Engineer: The target is the nitrite reductase small subunit NirD from Zooshikellaceae: MNLEQTTHLIELKVASILLEDDQQAWEKVCDLSDIPPDSGICIFYQNQQIALFNISVVNKVYAVSNYDPIGKANVMSRGIIGSVGESLVVASPLFKHHFNLITGECIEEPGVYLKTYDVRTTKNKVEIRENNK

The starting nanobody, numbered sequentially, is: EVQLVESGGGLVQAGGSLRLSCAASGFISSSANMYWYRQAPGKEREWVAAITSDGSAYYADSVKGRFTISRDNSKNTVYLQMNSLKPEDTAVYYCNVLYFGPGLKEYDYWGQGTQVTVSS

Predicted starting complex, target first:
Amino acid sequence: MNLEQTTHLIELKVASILLEDDQQAWEKVCDLSDIPPDSGICIFYQNQQIALFNISVVNKVYAVSNYDPIGKANVMSRGIIGSVGESLVVASPLFKHHFNLITGECIEEPGVYLKTYDVRTTKNKVEIRENNK
Amino acid sequence: EVQLVESGGGLVQAGGSLRLSCAASGFISSSANMYWYRQAPGKEREWVAAITSDGSAYYADSVKGRFTISRDNSKNTVYLQMNSLKPEDTAVYYCNVLYFGPGLKEYDYWGQGTQVTVSS
């Protein structure tokens, strides 16, 4: 097998891995410019209300359920972004419970979770999908 | 340091109305959420209402339809209009402001409270 054949085989393996990731369907839900820095918006995704947060200090968008499971209302997009210790959090606008933006776990009530979603950004396109857990 | 000063409390007959005000001394982020809580004697402090920076308002079930929270960002002030007051509304009412500033540091300010007493 010559170098050209080996390079092509590696490219095919990388393409196969990327195709498997693409089979976990990504859906565009908004433009990045639709999300004010350090603020949240609510969008609909497959009949779910999703809170999207554009966090400027880490240049990343996070997606969690808009439903506050403690406050029992769809309000999380109106929450405030911050940190507790080393954890990046959103504080619910109702009872100020802090939810970890990566894991979804409530800091004050361990074992209570917001549902989280995978997010990717490509230029001005924001896409989400279910994380398959 | 920010100080919150509540005013407008007092004694009122059942069925009456009061308007509470809470003014902040100092600078408050425009992204702040503002709250009213209350605490009756011998009871835990309970949430009454919240208003977000975009003006969305939320209420405890016990006060829905009777109380209205509002804010005036130009004055750094939050209000609670309380109508159809009941003896069960008797409590010290606390203003609260929450925001995250530079470095994602949490600022959670509380007022000293204003007494509301509703006589039957």

Analyst: The effects on binding may be plausible, but all structures and outcomes here are computed, not measured.

Engineer: The first trial is T52G, in the binder's CDR2. What happens?

Analyst: It gives a poorer predicted binder than the start, which remains the running best. Glycine removes the side chain, but neither design is placed reliably on the target, so contacts cannot explain the difference.

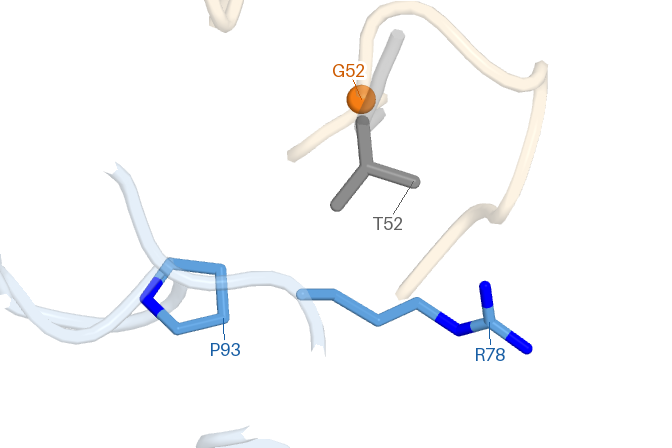
T52G near target R78 and P93, with the old side chain gray, the new residue orange and the target's residues blue. Dashes in these pictures mark polar contacts in a single prediction; the text counts only contacts that most of the models share.

Engineer: What about L104N, in CDR3?

Analyst: That is predicted to be damaging. A polar amide replaces a hydrophobic side chain, but with both placements uncertain, the cause is unclear.

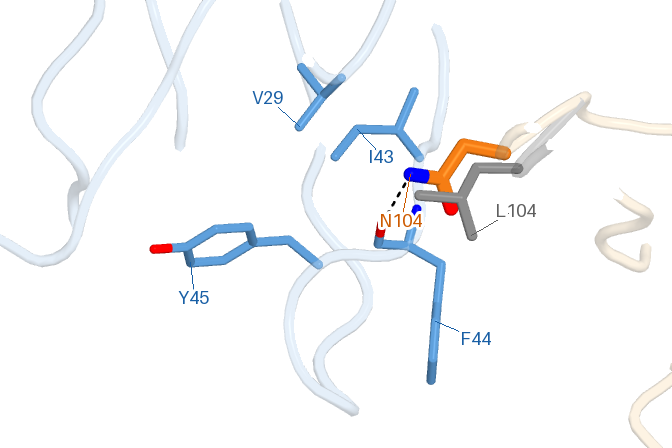
L104N near target V29, I43, F44 and Y45, with the old binder laid onto the new pose.

Engineer: And Y58Q, in CDR2?

Analyst: Trading the aromatic ring for an amide makes a poorer predicted binder. Again there is no dependable interface to interpret.

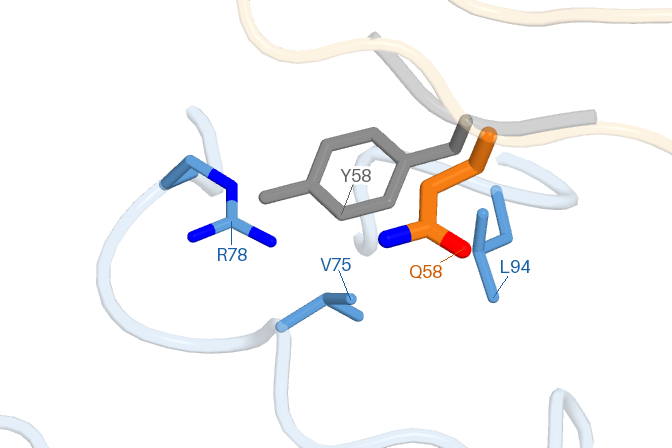
Y58Q with target V75, R78 and L94.

Engineer: How does A32S fare, in CDR1?

Analyst: It is predicted to be advantageous and becomes the running best. The binder now adopts a credible pose, although the serine only grazes target I80, too little contact to explain the gain.

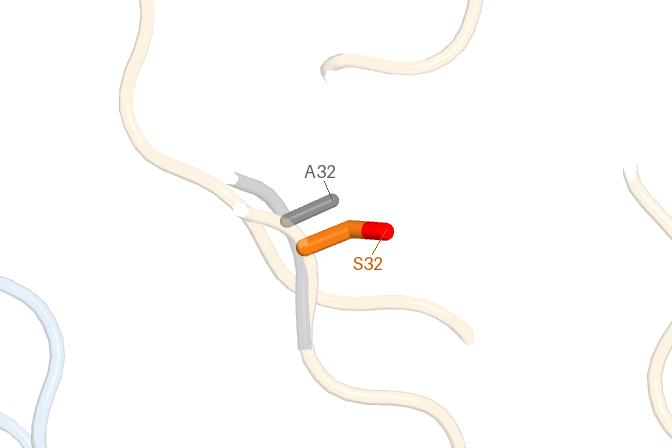
A32S, with no target residue close enough to be drawn.

Engineer: What does Y58P+L98I do, across CDR2 and CDR3?

Analyst: It makes a far poorer predicted binder. Binder Y58 rests against target V75 and L94, and binder L98 against target I80 and K96; with both changed, the pose becomes unreliable. Losing the ring or branching the side chain closer to the backbone could each spoil the fit.

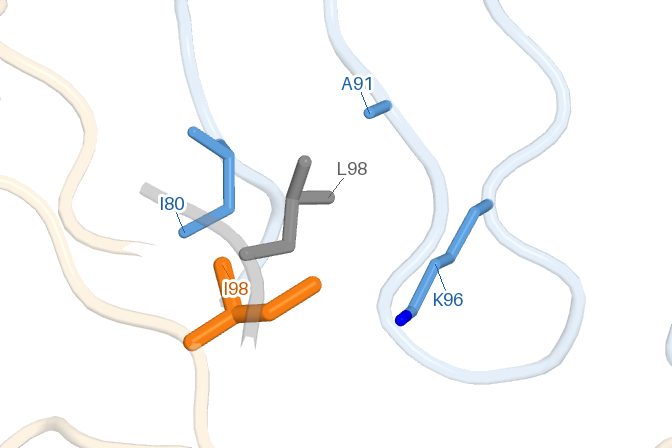
L98I with target I80, A91 and K96.

Engineer: How about N33E, in CDR1?

Analyst: This is predicted to be very damaging. The asparagine lies against target I80, whereas the variant has no trustworthy placement. A longer, charged side chain probably suits that hydrophobic neighbor badly.

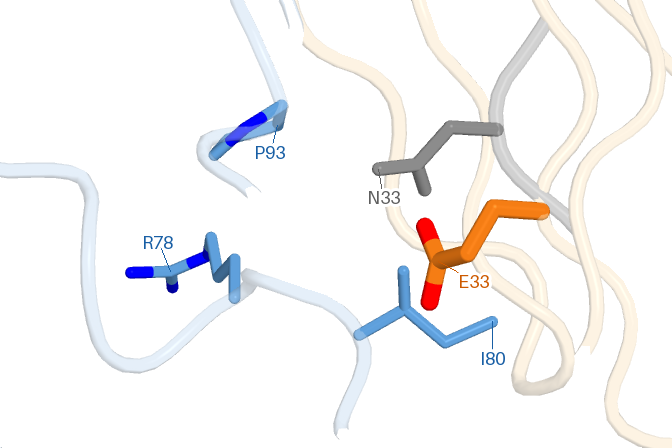
N33E with target R78, I80 and P93.

Engineer: And N96D, at the base of CDR3?

Analyst: It is a far better predicted binder and takes over as the running best. The binder's hydrogen bond to target K96 becomes a salt bridge. Aspartate keeps nearly the same shape while complementing the lysine's positive charge, which likely explains the gain.

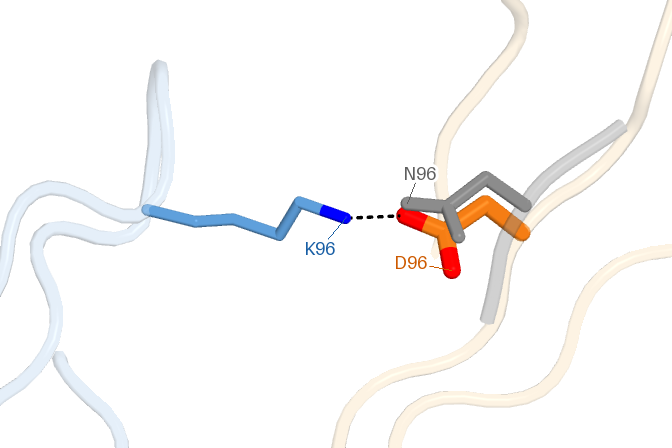
N96D with target K96.

Engineer: What happens with Y58D?

Analyst: The mutation is predicted to be strongly damaging. The aspartate keeps contact with target L94 and forms a salt bridge with target R78, but loses target V75. Binder S56 now touches that arginine, while binder D54 loses both its packing and its salt bridge there. One ion pair seems merely to replace another, at the cost of the ring's hydrophobic contact.

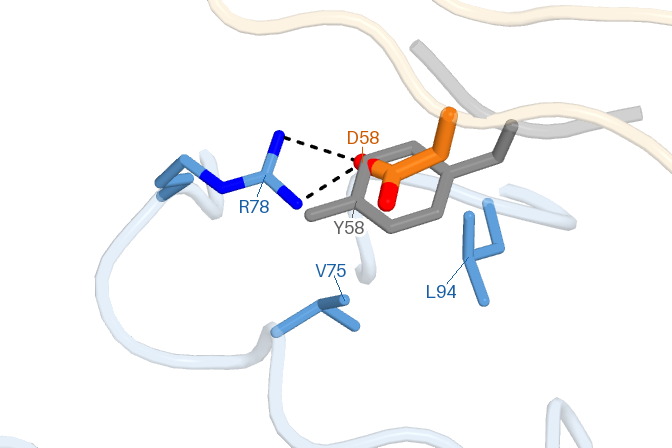
Y58D with target V75, R78 and L94.

Engineer: And the combination T52S+Y58D?

Analyst: That is also a far poorer predicted binder than the running best. Serine keeps threonine's contact with target R78 and adds a hydrogen bond. Binder D58 again takes the salt bridge from D54 and loses target V75, while binder N33 loses its hydrogen bond to the target R78 backbone. Y58D fares badly alone, so the serine's own effect is uncertain.

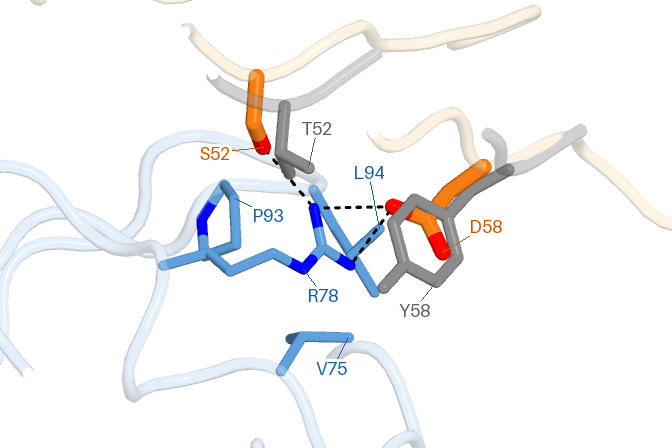
T52S+Y58D with target V75, R78, P93 and L94.

Engineer: What about T52F?

Analyst: It is predicted to be highly damaging. Threonine sits against target R78, and with phenylalanine the pose becomes doubtful. The ring may be too bulky for that space.

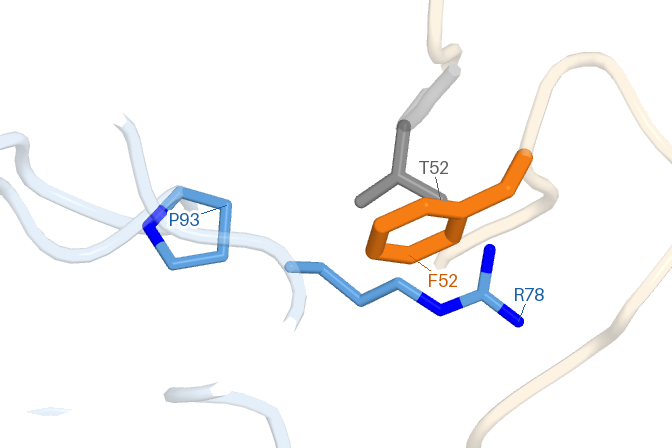
T52F with target R78 and P93.

Engineer: How does L98P+Y99K do, in CDR3?

Analyst: The pair yields a much poorer predicted binder, with no dependable placement. Binder L98 contacts target I80 and K96, while binder Y99 only brushes I80. Proline could distort the strand and lysine adds positive charge, but their effects cannot be separated.

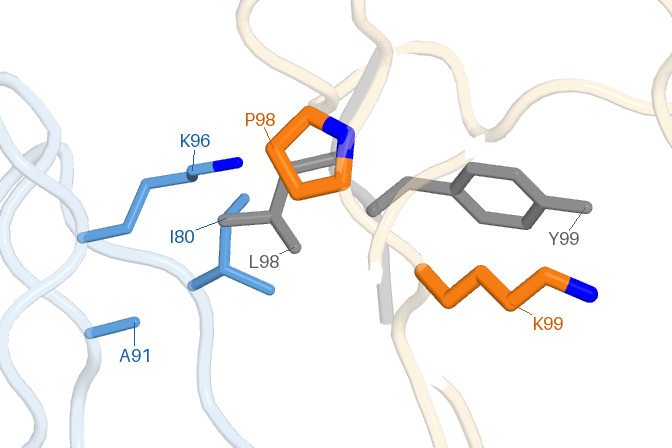
L98P+Y99K laid onto the earlier design's pose, with target I80, A91 and K96.

Engineer: And T52D?

Analyst: It is predicted to be very damaging. The aspartate hardly reaches target R78, despite their opposite charges. Binder N33 loses its hydrogen bond to that arginine's backbone and binder D54 its packing against the arginine, though binder D96 gains packing with target K96. Threonine's compact, neutral shape may help hold the contacts around the arginine together.

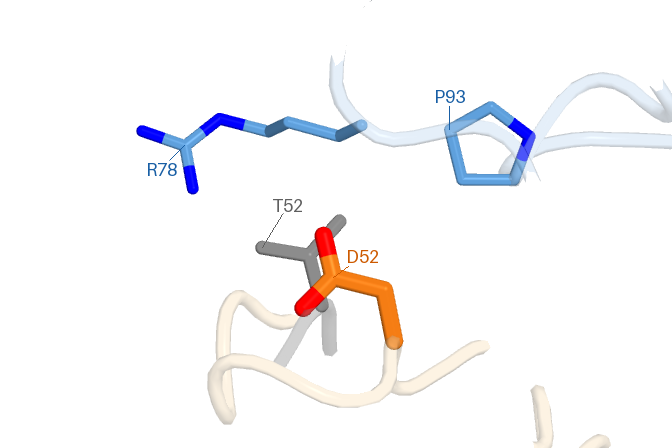
T52D with target R78 and P93.

Engineer: What does F100N+L104I do, in CDR3?

Analyst: It gives a better predicted binder, the new running best. Where phenylalanine leans on target D38 and I81, asparagine hydrogen-bonds to their backbones and lies against target I80. Isoleucine keeps leucine's contacts with target V57 and G82 and adds D38, I55 and I81, though a main-chain hydrogen bond with target S83 disappears. Both the polar pairing and the broader packing could help; neither mutation is tested alone.

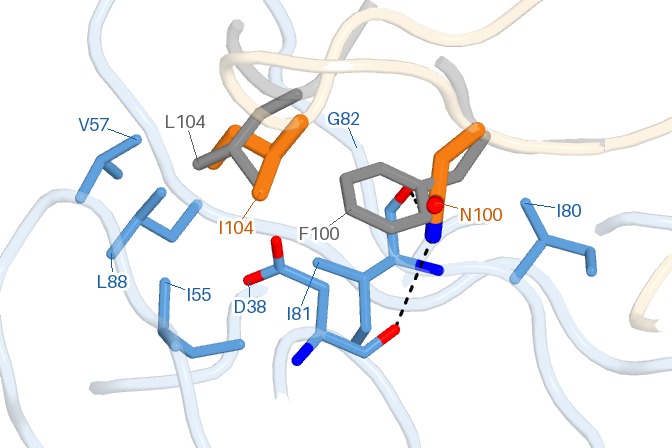
F100N+L104I with target D38, I55, V57, I80, I81, G82 and L88.

Engineer: How about Y35L, beside CDR1's other positions?

Analyst: A far poorer predicted binder results, and its placement is uncertain. The tyrosine hydrogen-bonds to the backbone of target P93 and nestles against target P93 and K96. Leucine lacks both the hydroxyl and the reach, which probably matters.

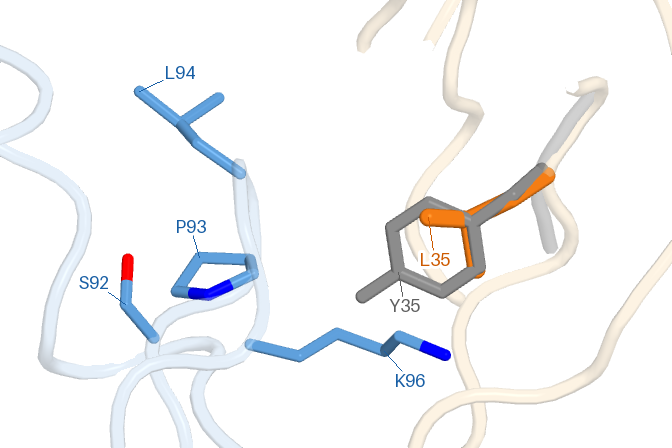
Y35L laid onto the earlier design's pose, with target S92, P93, L94 and K96.

Engineer: And N33D?

Analyst: This is predicted to be severely damaging. Asparagine hydrogen-bonds to the target R78 backbone beside target I80, and aspartate leaves no reliable pose. Like glutamate, it brings a negative charge and lacks the amide donor, suggesting that length alone is not the problem.

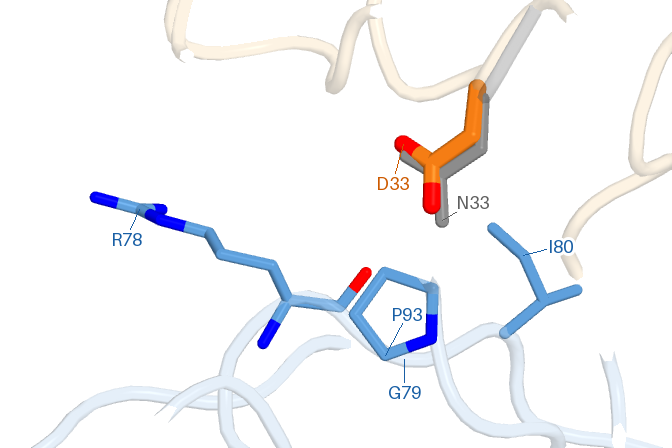
N33D laid onto the earlier design's pose, with target R78, G79, I80 and P93.

Engineer: What happens with N100D?

Analyst: It makes a much poorer predicted binder, without a credible pose. Aspartate cannot donate hydrogen bonds as asparagine may to the backbones of target D38 and I81. Repulsion from D38 could also contribute, since both phenylalanine and asparagine are uncharged.

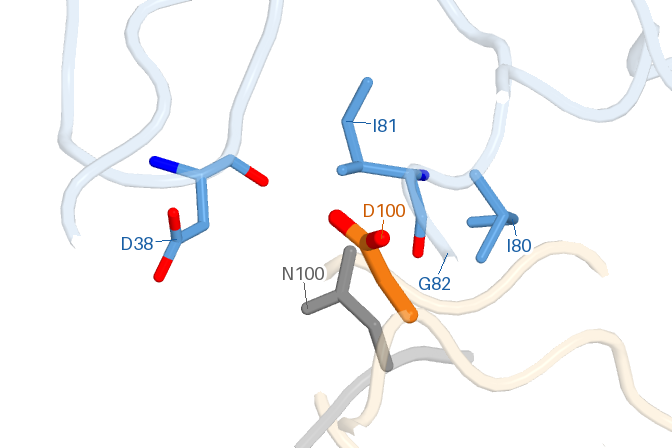
N100D laid onto the earlier design's pose, with target D38, I80, I81 and G82.

Engineer: And L98S?

Analyst: The change is predicted to be very damaging, and the placement becomes unreliable. Serine is probably too small and polar to replace leucine against target I80 and K96.

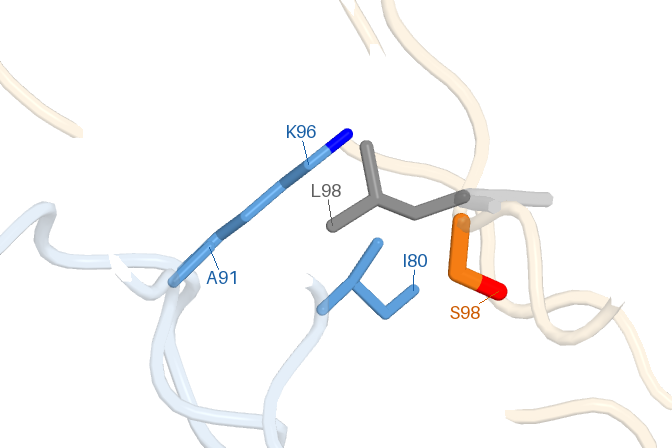
L98S with target I80, A91 and K96.

Engineer: Which design is best overall?

Analyst: The one carrying A32S+N96D+F100N+L104I, a far better predicted binder than the start, with a confidently modelled interface: EVQLVESGGGLVQAGGSLRLSCAASGFISSSSNMYWYRQAPGKEREWVAAITSDGSAYYADSVKGRFTISRDNSKNTVYLQMNSLKPEDTAVYYCDVLYNGPGIKEYDYWGQGTQVTVSS

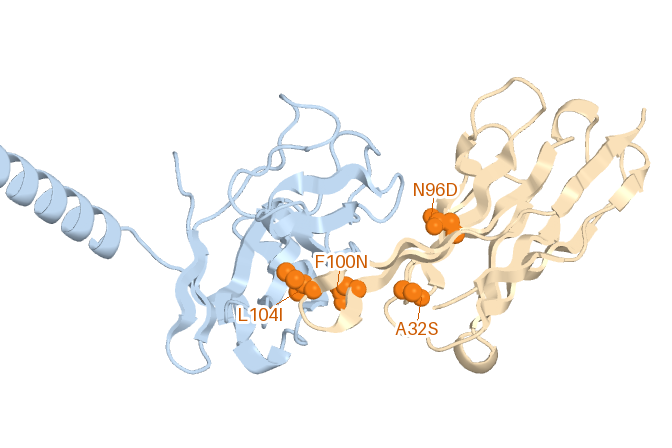
The final complex, with the target pale blue, the binder pale orange and side chains that differ from the start as orange spheres.

Engineer: What does this target want from a binder?

Analyst: The predictions favor acids paired with its basic residues: binder D96 and D108 with target K96, and binder D54 with target R78. They favor neutral hydrogen bonders facing its backbone: binder N33 at target R78, Y35 at P93, and N100 at D38 and I81. Hydrophobic contact comes from binder Y58 on target V75 and L94, L98 on I80, and I104 near I55, V57 and I81. Binder W47, against target L94 and F95, and E106, against target H98, also contribute contacts but go untested.

The predictions also favor serine at binder position 32, for unclear reasons, and threonine at 52. They argue against acids at binder positions 33, 52, 58 and 100, glycine or a bulky ring at 52, and smaller replacements for Y35, Y58 or L98.